# Reshaping a minibinder against sirohydrochlorin cobaltochelatase

Our target is sirohydrochlorin cobaltochelatase from Brachymonas denitrificans: MTEMDGALLVAHGSRDPAWSQPFEAVAQLLKAGRPGLAVELGFVEIQEPKCLAAGDALARQGCRHVLVIPMFLGAGHHVRVDMAKLLEQLSANWRGVEWRLAPAIGEMPAFHQAVAGVLNEALRTRLDV

Our starting design is a helical minibinder of 75 residues: SVLRDVAEFFREALRAYREAKGDKEKAIRALGELSRELVKRQLSAGGLSEEDLINLAAGVLFAPFYIYQLLEADQ

Predicted complex (target, then binder):
Amino acid sequence: MTEMDGALLVAHGSRDPAWSQPFEAVAQLLKAGRPGLAVELGFVEIQEPKCLAAGDALARQGCRHVLVIPMFLGAGHHVRVDMAKLLEQLSANWRGVEWRLAPAIGEMPAFHQAVAGVLNEALRTRLDV
Amino acid sequence: SVLRDVAEFFREALRAYREAKGDKEKAIRALGELSRELVKRQLSAGGLSEEDLINLAAGVLFAPFYIYQLLEADQ
């Protein structure tokens, strides 16, 4: 049984504090769909909390099976290396927790389908861009 | 439908980007507010299926990814 009890959302940070708001909105959607799931958002750089601190918070909440979700459009070699390092660090800090890496959100078919749906709706009503 | 609401959200985000005229902070703030308001409205209405939640999440994330690239290109 591999049911996840925690989710770690990983995003790039920005000097502009409002940058986090779309990712926080997604966290709210995830919690609404899975009310028992612990969800934390962590940033690679600039903004707080950083990814390790956010992962630590999930472990301290008692999570045993955490899905790590890179909130990026793509996961090239550089991103994959960075995520692997993060998982190694979290696993070393919390030997009782299983950390599993999901595909980057932008590589998921559901994301592609949603984007295509949005664009199709915009074409039907003509974007004023 | 959820996809229709997301398309309107994207339209509003692009309009806010254009109105910001290269002001990155203003564009990012508007995008954040629009994202929060869309999600709040959808959750308050209730009745969201798992597919609806996925479409909302993907749609909400697409706008910042796209707008951010536009702002970077303006630099």

Let's look at the site. One target helix offers Trp19, Pro22, Phe23, Val26 and Leu29, and another offers Phe111, Val115, Val118 and Glu121. A loop adds Met71, Phe72 and Leu73. The binder lays three helices against this largely hydrophobic surface.

Every structure and binding effect here is predicted by computation, not measured in a laboratory. We compare each variant with the running best, beginning with the starting design.

## Val39Ile

Binder Val39, on helix 2, rests against the target's Ala25 and Leu29. We swap it for isoleucine, one carbon larger.

This variant is predicted to be a far weaker binder than the running best. It has no convincing bound position, so we have no new contacts to inspect. Perhaps the space is too tight for the extra carbon.

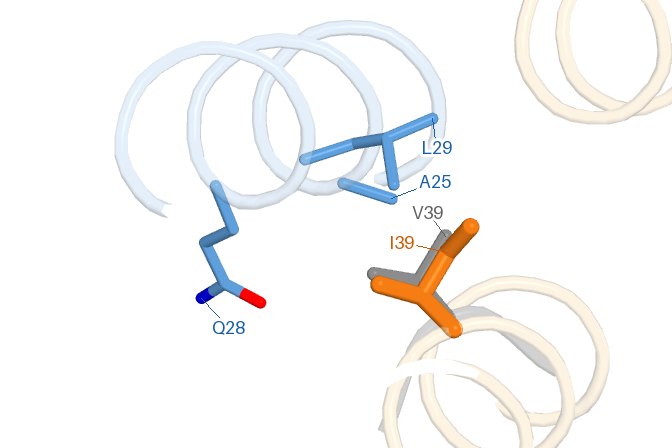
Val39Ile, with the old side chain in gray, the new one in orange, and target residues Ala25, Gln28 and Leu29 in blue. Here and below, any dashes link polar atoms that lie close in one sampled model; the text follows the consensus of the predictions, so the two can differ.

## Phe65Glu

Binder Phe65, on helix 3, sits among the target's Phe23, Met71, Phe72, Leu73, Ile105 and Phe111. Here it becomes glutamate.

Against the target, Phe65Glu makes for a worse predicted binder. Of those partners, glutamate keeps only Leu73, and binder Arg18 loses its hydrogen bond to the backbone of target Asp128. A charged group is probably a poor substitute for a ring in such an oily pocket.

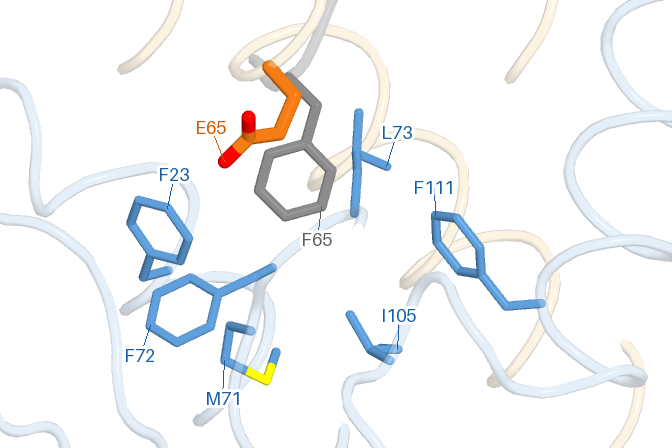
Phe65Glu among target residues Phe23, Met71, Phe72, Leu73, Ile105 and Phe111.

## Gly32Leu

Binder Gly32, on helix 2, just grazes the target's Ala18, Gln21 and Pro22. What happens with leucine here?

The variant's modelled binding falls far short of the running best, and no reliable placement emerges. The likely explanation is that glycine lets the helices approach closely, leaving no room for a bulky side chain.

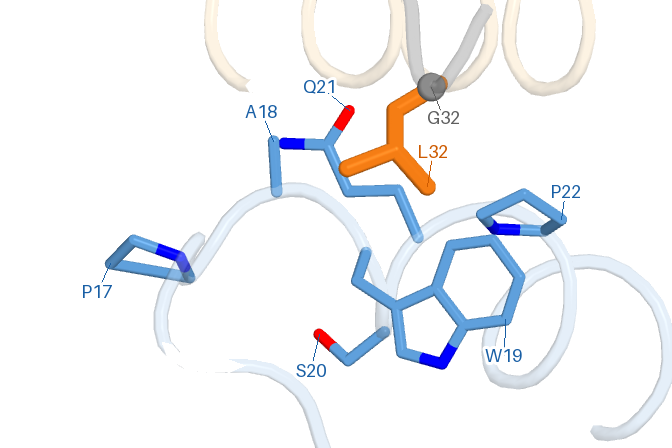
Gly32Leu laid onto the earlier design's pose, beside target residues Pro17 through Pro22.

## Tyr68Arg

Binder Tyr68, on helix 3, lies against target Trp19. The swap is to arginine.

The predicted verdict is a large gain, and Tyr68Arg joins the running best. Arginine still meets Trp19, while binder Arg18 loses its bond to target Asp128 and binder Ala57 leaves target Val26. These contacts don't explain the gain, though a positive charge may suit the face of the tryptophan ring.

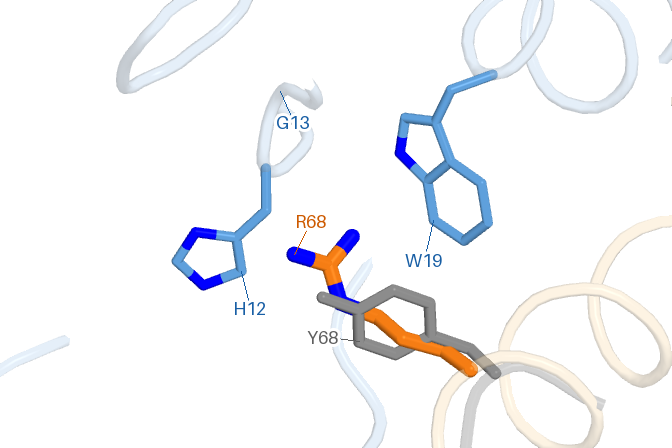
Tyr68Arg with target residues His12, Gly13 and Trp19.

## Val39Ile again

With Arg68 in place, binder Val39 still touches target Ala25 and Leu29, and again becomes isoleucine.

We get a much weaker predicted binder than the running best. Isoleucine keeps both partners, but the packing shifts around it. Binder Leu43 loses target Leu29 and binder Leu61 loses target Ile105, while binder Ala57 and Phe65 pick up target Val26 and Phe23, respectively. Both attempts suggest that the extra bulk disturbs a close fit.

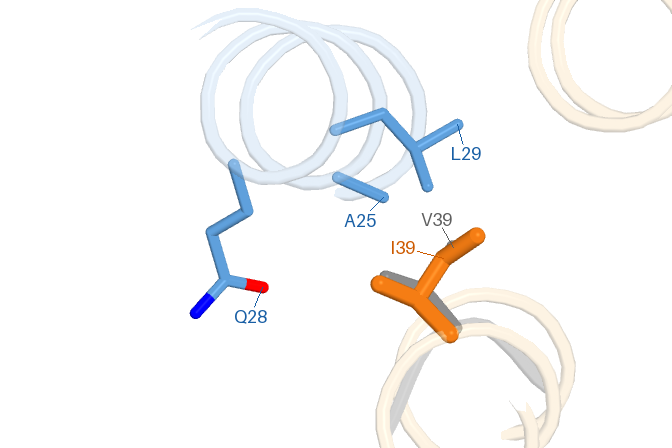
Val39Ile beside target residues Ala25, Gln28 and Leu29.

## Leu43Lys

One turn along helix 2, binder Leu43 also leans on target Leu29. We swap it for lysine.

Leu43Lys makes for a far worse binder in the prediction, with no dependable bound arrangement. Leucine presumably helps cover a hydrophobic patch where lysine's charged tip is unwelcome.

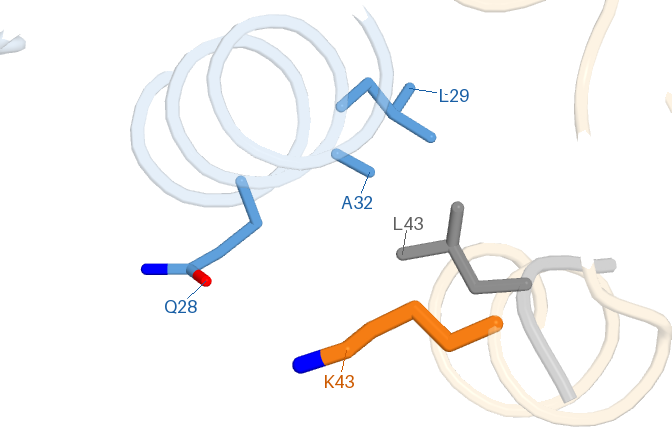
Leu43Lys with target residues Gln28, Leu29 and Ala32.

## Ala58Lys

Binder Ala58, on helix 3, sets its methyl group against target Phe111. It too becomes lysine.

This variant is expected to underperform the running best by a wide margin. Its position on the target is uncertain, but a long, charged side chain plausibly finds neither room nor enough water where the methyl sits.

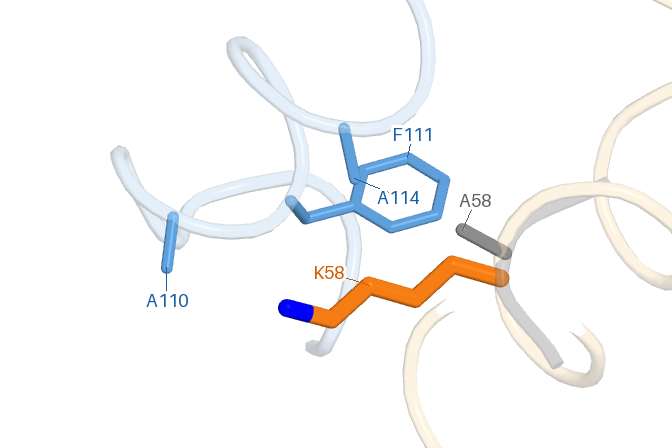
Ala58Lys near target residues Ala110, Phe111 and Ala114.

## Phe10Trp

Over on helix 1, binder Phe10 has no consistent target contact in the running best. The swap is to tryptophan.

The computed verdict is a gain, so we carry Trp10 forward with Arg68. The new ring reaches target Val115, Val118 and Leu119, and binder Phe62 now meets target Phe111. The larger side chain seems to bridge a gap that phenylalanine leaves open.

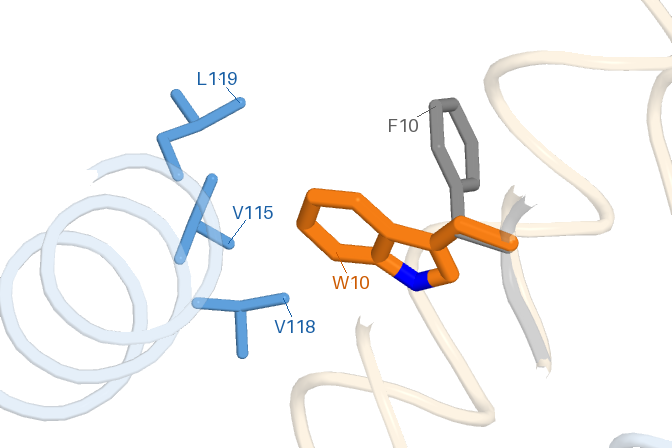
Phe10Trp with target residues Val115, Val118 and Leu119.

## Leu3Lys

Binder Leu3, early in helix 1, lies across target Gly117, Val118 and Glu121. Suppose it becomes lysine.

The Leu3Lys variant is predicted to bind far more weakly than the running best. Lysine touches the same residues, with no salt bridge to Glu121, and binder Glu25 leaves target Asp16. That hardly explains so large a loss; leucine's branched, nonpolar end may simply cover this surface better.

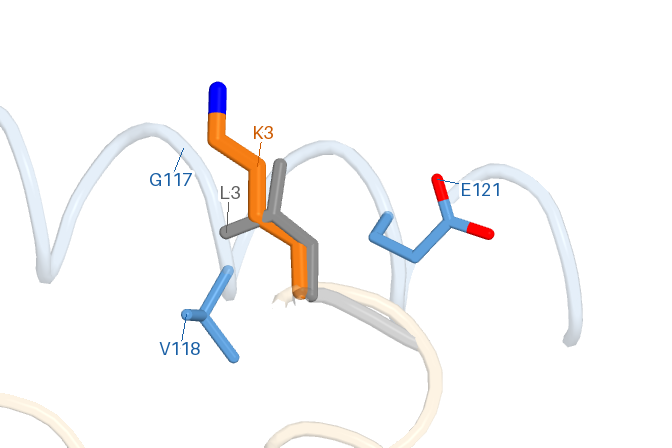
Leu3Lys against target residues Gly117, Val118 and Glu121.

## Arg68His

We return to binder Arg68, resting on target Trp19, and swap in histidine.

Arg68His makes for a worse modelled binder, so arginine stays. Histidine keeps the Trp19 contact. Binder Ala7 gains target Glu121, binder Trp10 loses target Val115, and target Phe23 trades binder Pro64 for Phe65. With both tyrosine and histidine behind arginine, we can infer that its reach or its dependable positive charge matters.

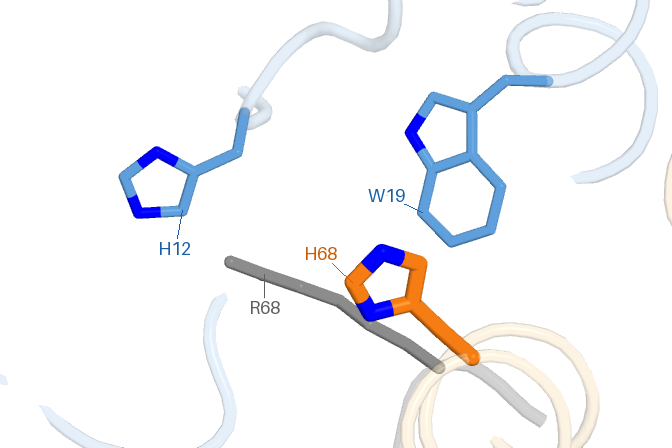
Arg68His beside target residues His12 and Trp19.

## Pro64Ala

Binder Pro64 sits within helix 3, touching target Trp19, Pro22 and Phe23. It becomes alanine.

This variant's predicted binding outperforms the running best, and we keep Ala64 alongside Trp10 and Arg68. Alanine retains Trp19 and Pro22 but gives up Phe23. Binder Leu43, Leu53 and Ala57 gain target Gln28, Leu29 and Val26, respectively, while binder Glu25 leaves target Asp16. Proline interrupts a helix's backbone hydrogen bonds, so removing it may let the binder settle more closely.

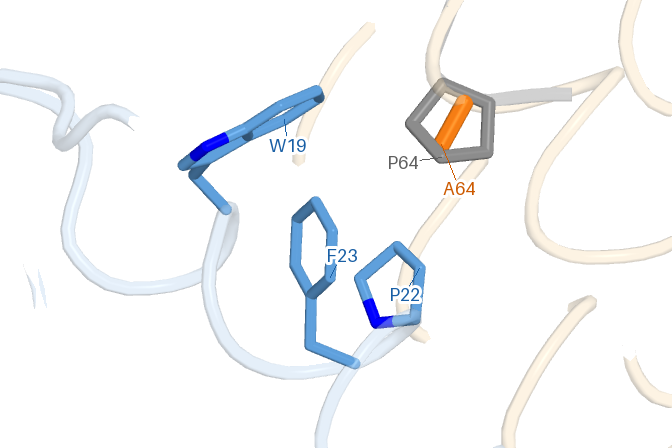
Pro64Ala with target residues Trp19, Pro22 and Phe23.

## Phe62Val

Binder Phe62, on helix 3, contacts target Phe111 and Val115. The swap is to the smaller valine.

The predicted verdict is roughly neutral, and Phe62 stays. Valine keeps only Phe111, which also trades binder Phe65 for Leu61, and binder Leu53 gains target Ala32. Repacking may make up for the missing ring.

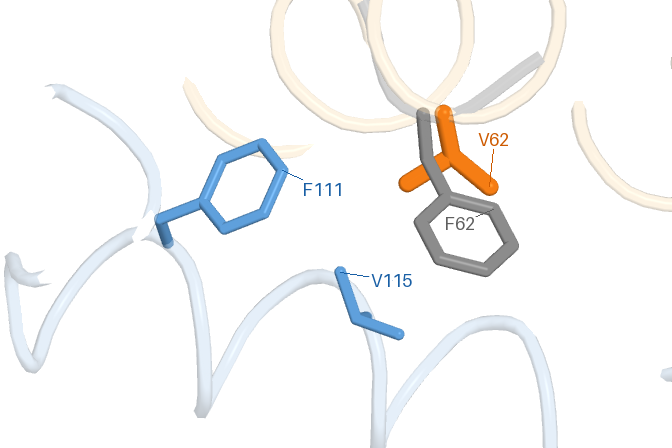
Phe62Val beside target residues Phe111 and Val115.

## Lys24Asn

Binder Lys24, on helix 2, only brushes target Asp16. Asparagine takes its place, removing the positive charge.

In predicted binding, this variant is essentially no different from the running best, which we keep. Asparagine's contact with Asp16 is just as faint, suggesting that the opposite charges contribute little.

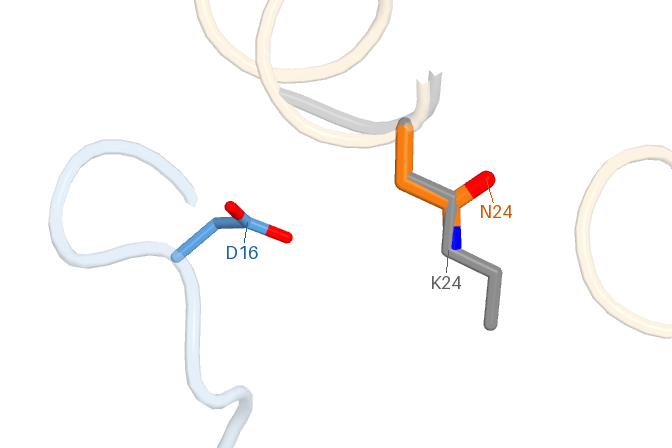
Lys24Asn near target residue Asp16.

## Lys24Gly

The same binder Lys24, at the edge of target Asp16, now becomes glycine.

Lys24Gly makes for a practically unchanged binder in the prediction, and lysine stays. Glycine still skims Asp16, and binder Glu25 moves into contact with it. Together, these swaps suggest that the interface depends little on this side chain.

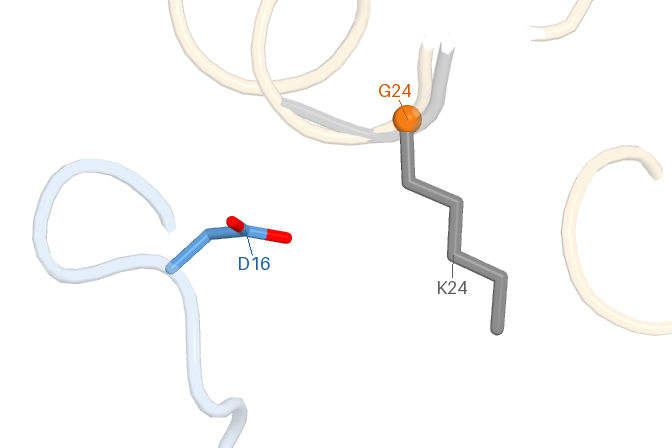
Lys24Gly near target residue Asp16.

## Arg4Lys

Binder Arg4, on helix 1, lies against target Glu121 and forms a salt bridge with it. We swap in lysine, also positive.

The variant's computed binding roughly parallels the running best, so Arg4 remains. Lysine touches Glu121 without the salt bridge. That bridge may be worth little, as is common where water competes for the charges.

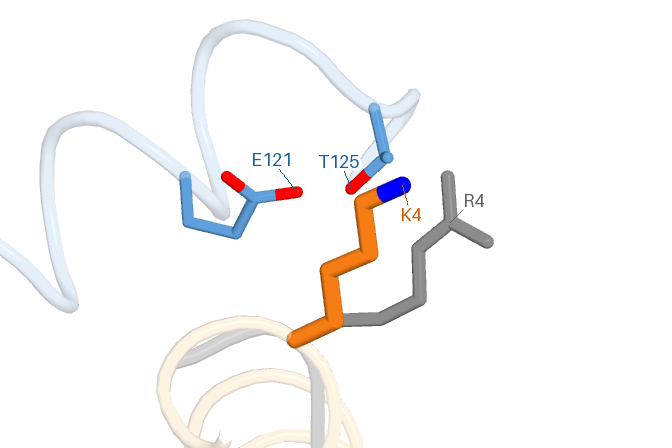
Arg4Lys with target residues Glu121 and Thr125.

## Arg11Glu

Binder Arg11, also on helix 1, rests on target Leu127. Glutamate reverses its charge.

The modelled verdict is about neutral, and we keep Arg11. Glutamate makes no lasting target contact, so this touch near the end of the target chain appears dispensable.

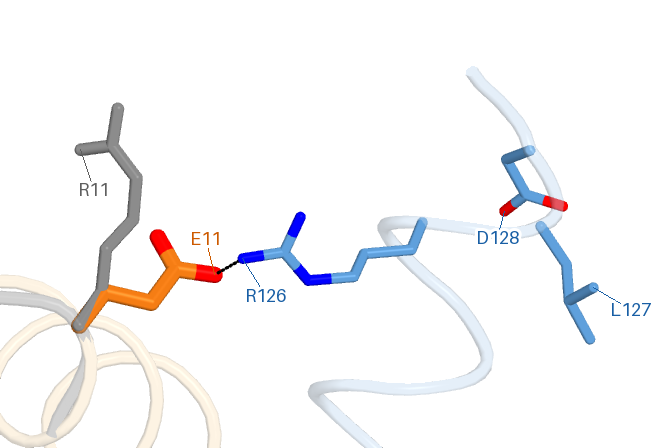
Arg11Glu near target residues Arg126, Leu127 and Asp128.

## Ala57Tyr

Binder Ala57, on helix 3, touches target Val26. It becomes the much larger tyrosine.

The Ala57Tyr variant is a weaker predicted binder than the running best. Tyrosine keeps Val26 and reaches target Leu30. But binder Glu33 loses its backbone hydrogen bond to target Gln21, and binder Leu43 and Phe65 lose target Gln28 and Phe23, respectively. The ring probably wedges neighboring parts of the interface apart.

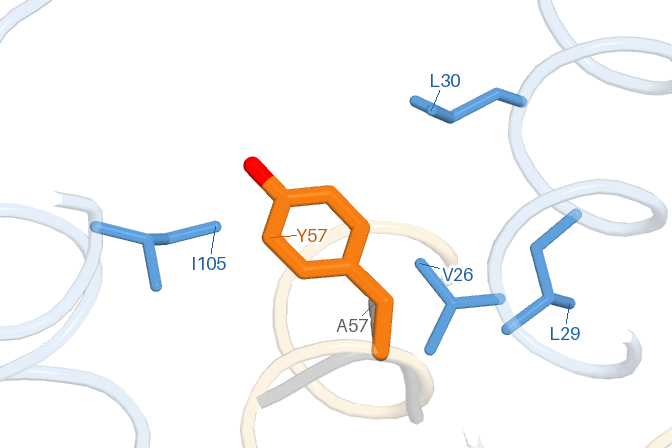
Ala57Tyr among target residues Val26, Leu29, Leu30 and Ile105.

## What this target wants

The best design carries Phe10Trp, Pro64Ala and Tyr68Arg: SVLRDVAEFWREALRAYREAKGDKEKAIRALGELSRELVKRQLSAGGLSEEDLINLAAGVLFAAFYIRQLLEADQ

It is predicted to bind far better than the starting design, through a confidently modelled interface. In this complex, binder Arg68 also hydrogen-bonds to the backbone of target Gly13.

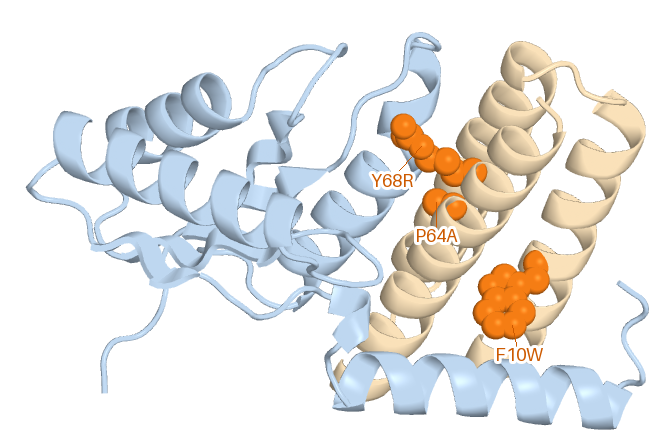
The final complex, with the target in pale blue, the binder in pale orange, and binder side chains Trp10, Ala64 and Arg68 as orange spheres.

So what do the predictions favor? At the center, they favor hydrophobic side chains on binder helix 3, with Phe65 in the pocket around target Phe23 and Met71. Binder Leu61 sits there too, though no swap tests it. Near target Trp19, they prefer alanine to proline at binder position 64, and arginine to tyrosine or histidine at 68.

On the flanks, they favor nonpolar cover: binder Leu3 and the large ring of Trp10 around target Val118, and binder Val39 and Leu43 over target Leu29. Binder positions 4, 11 and 24 tolerate the swaps we have seen, and 62 accepts a smaller hydrophobic residue.

The predictions argue against putting charge into that packing, whether lysine at binder positions 3, 43 and 58 or glutamate at 65. They also argue against extra bulk at binder Gly32, Val39 and Ala57, where small side chains appear to let the two proteins sit close.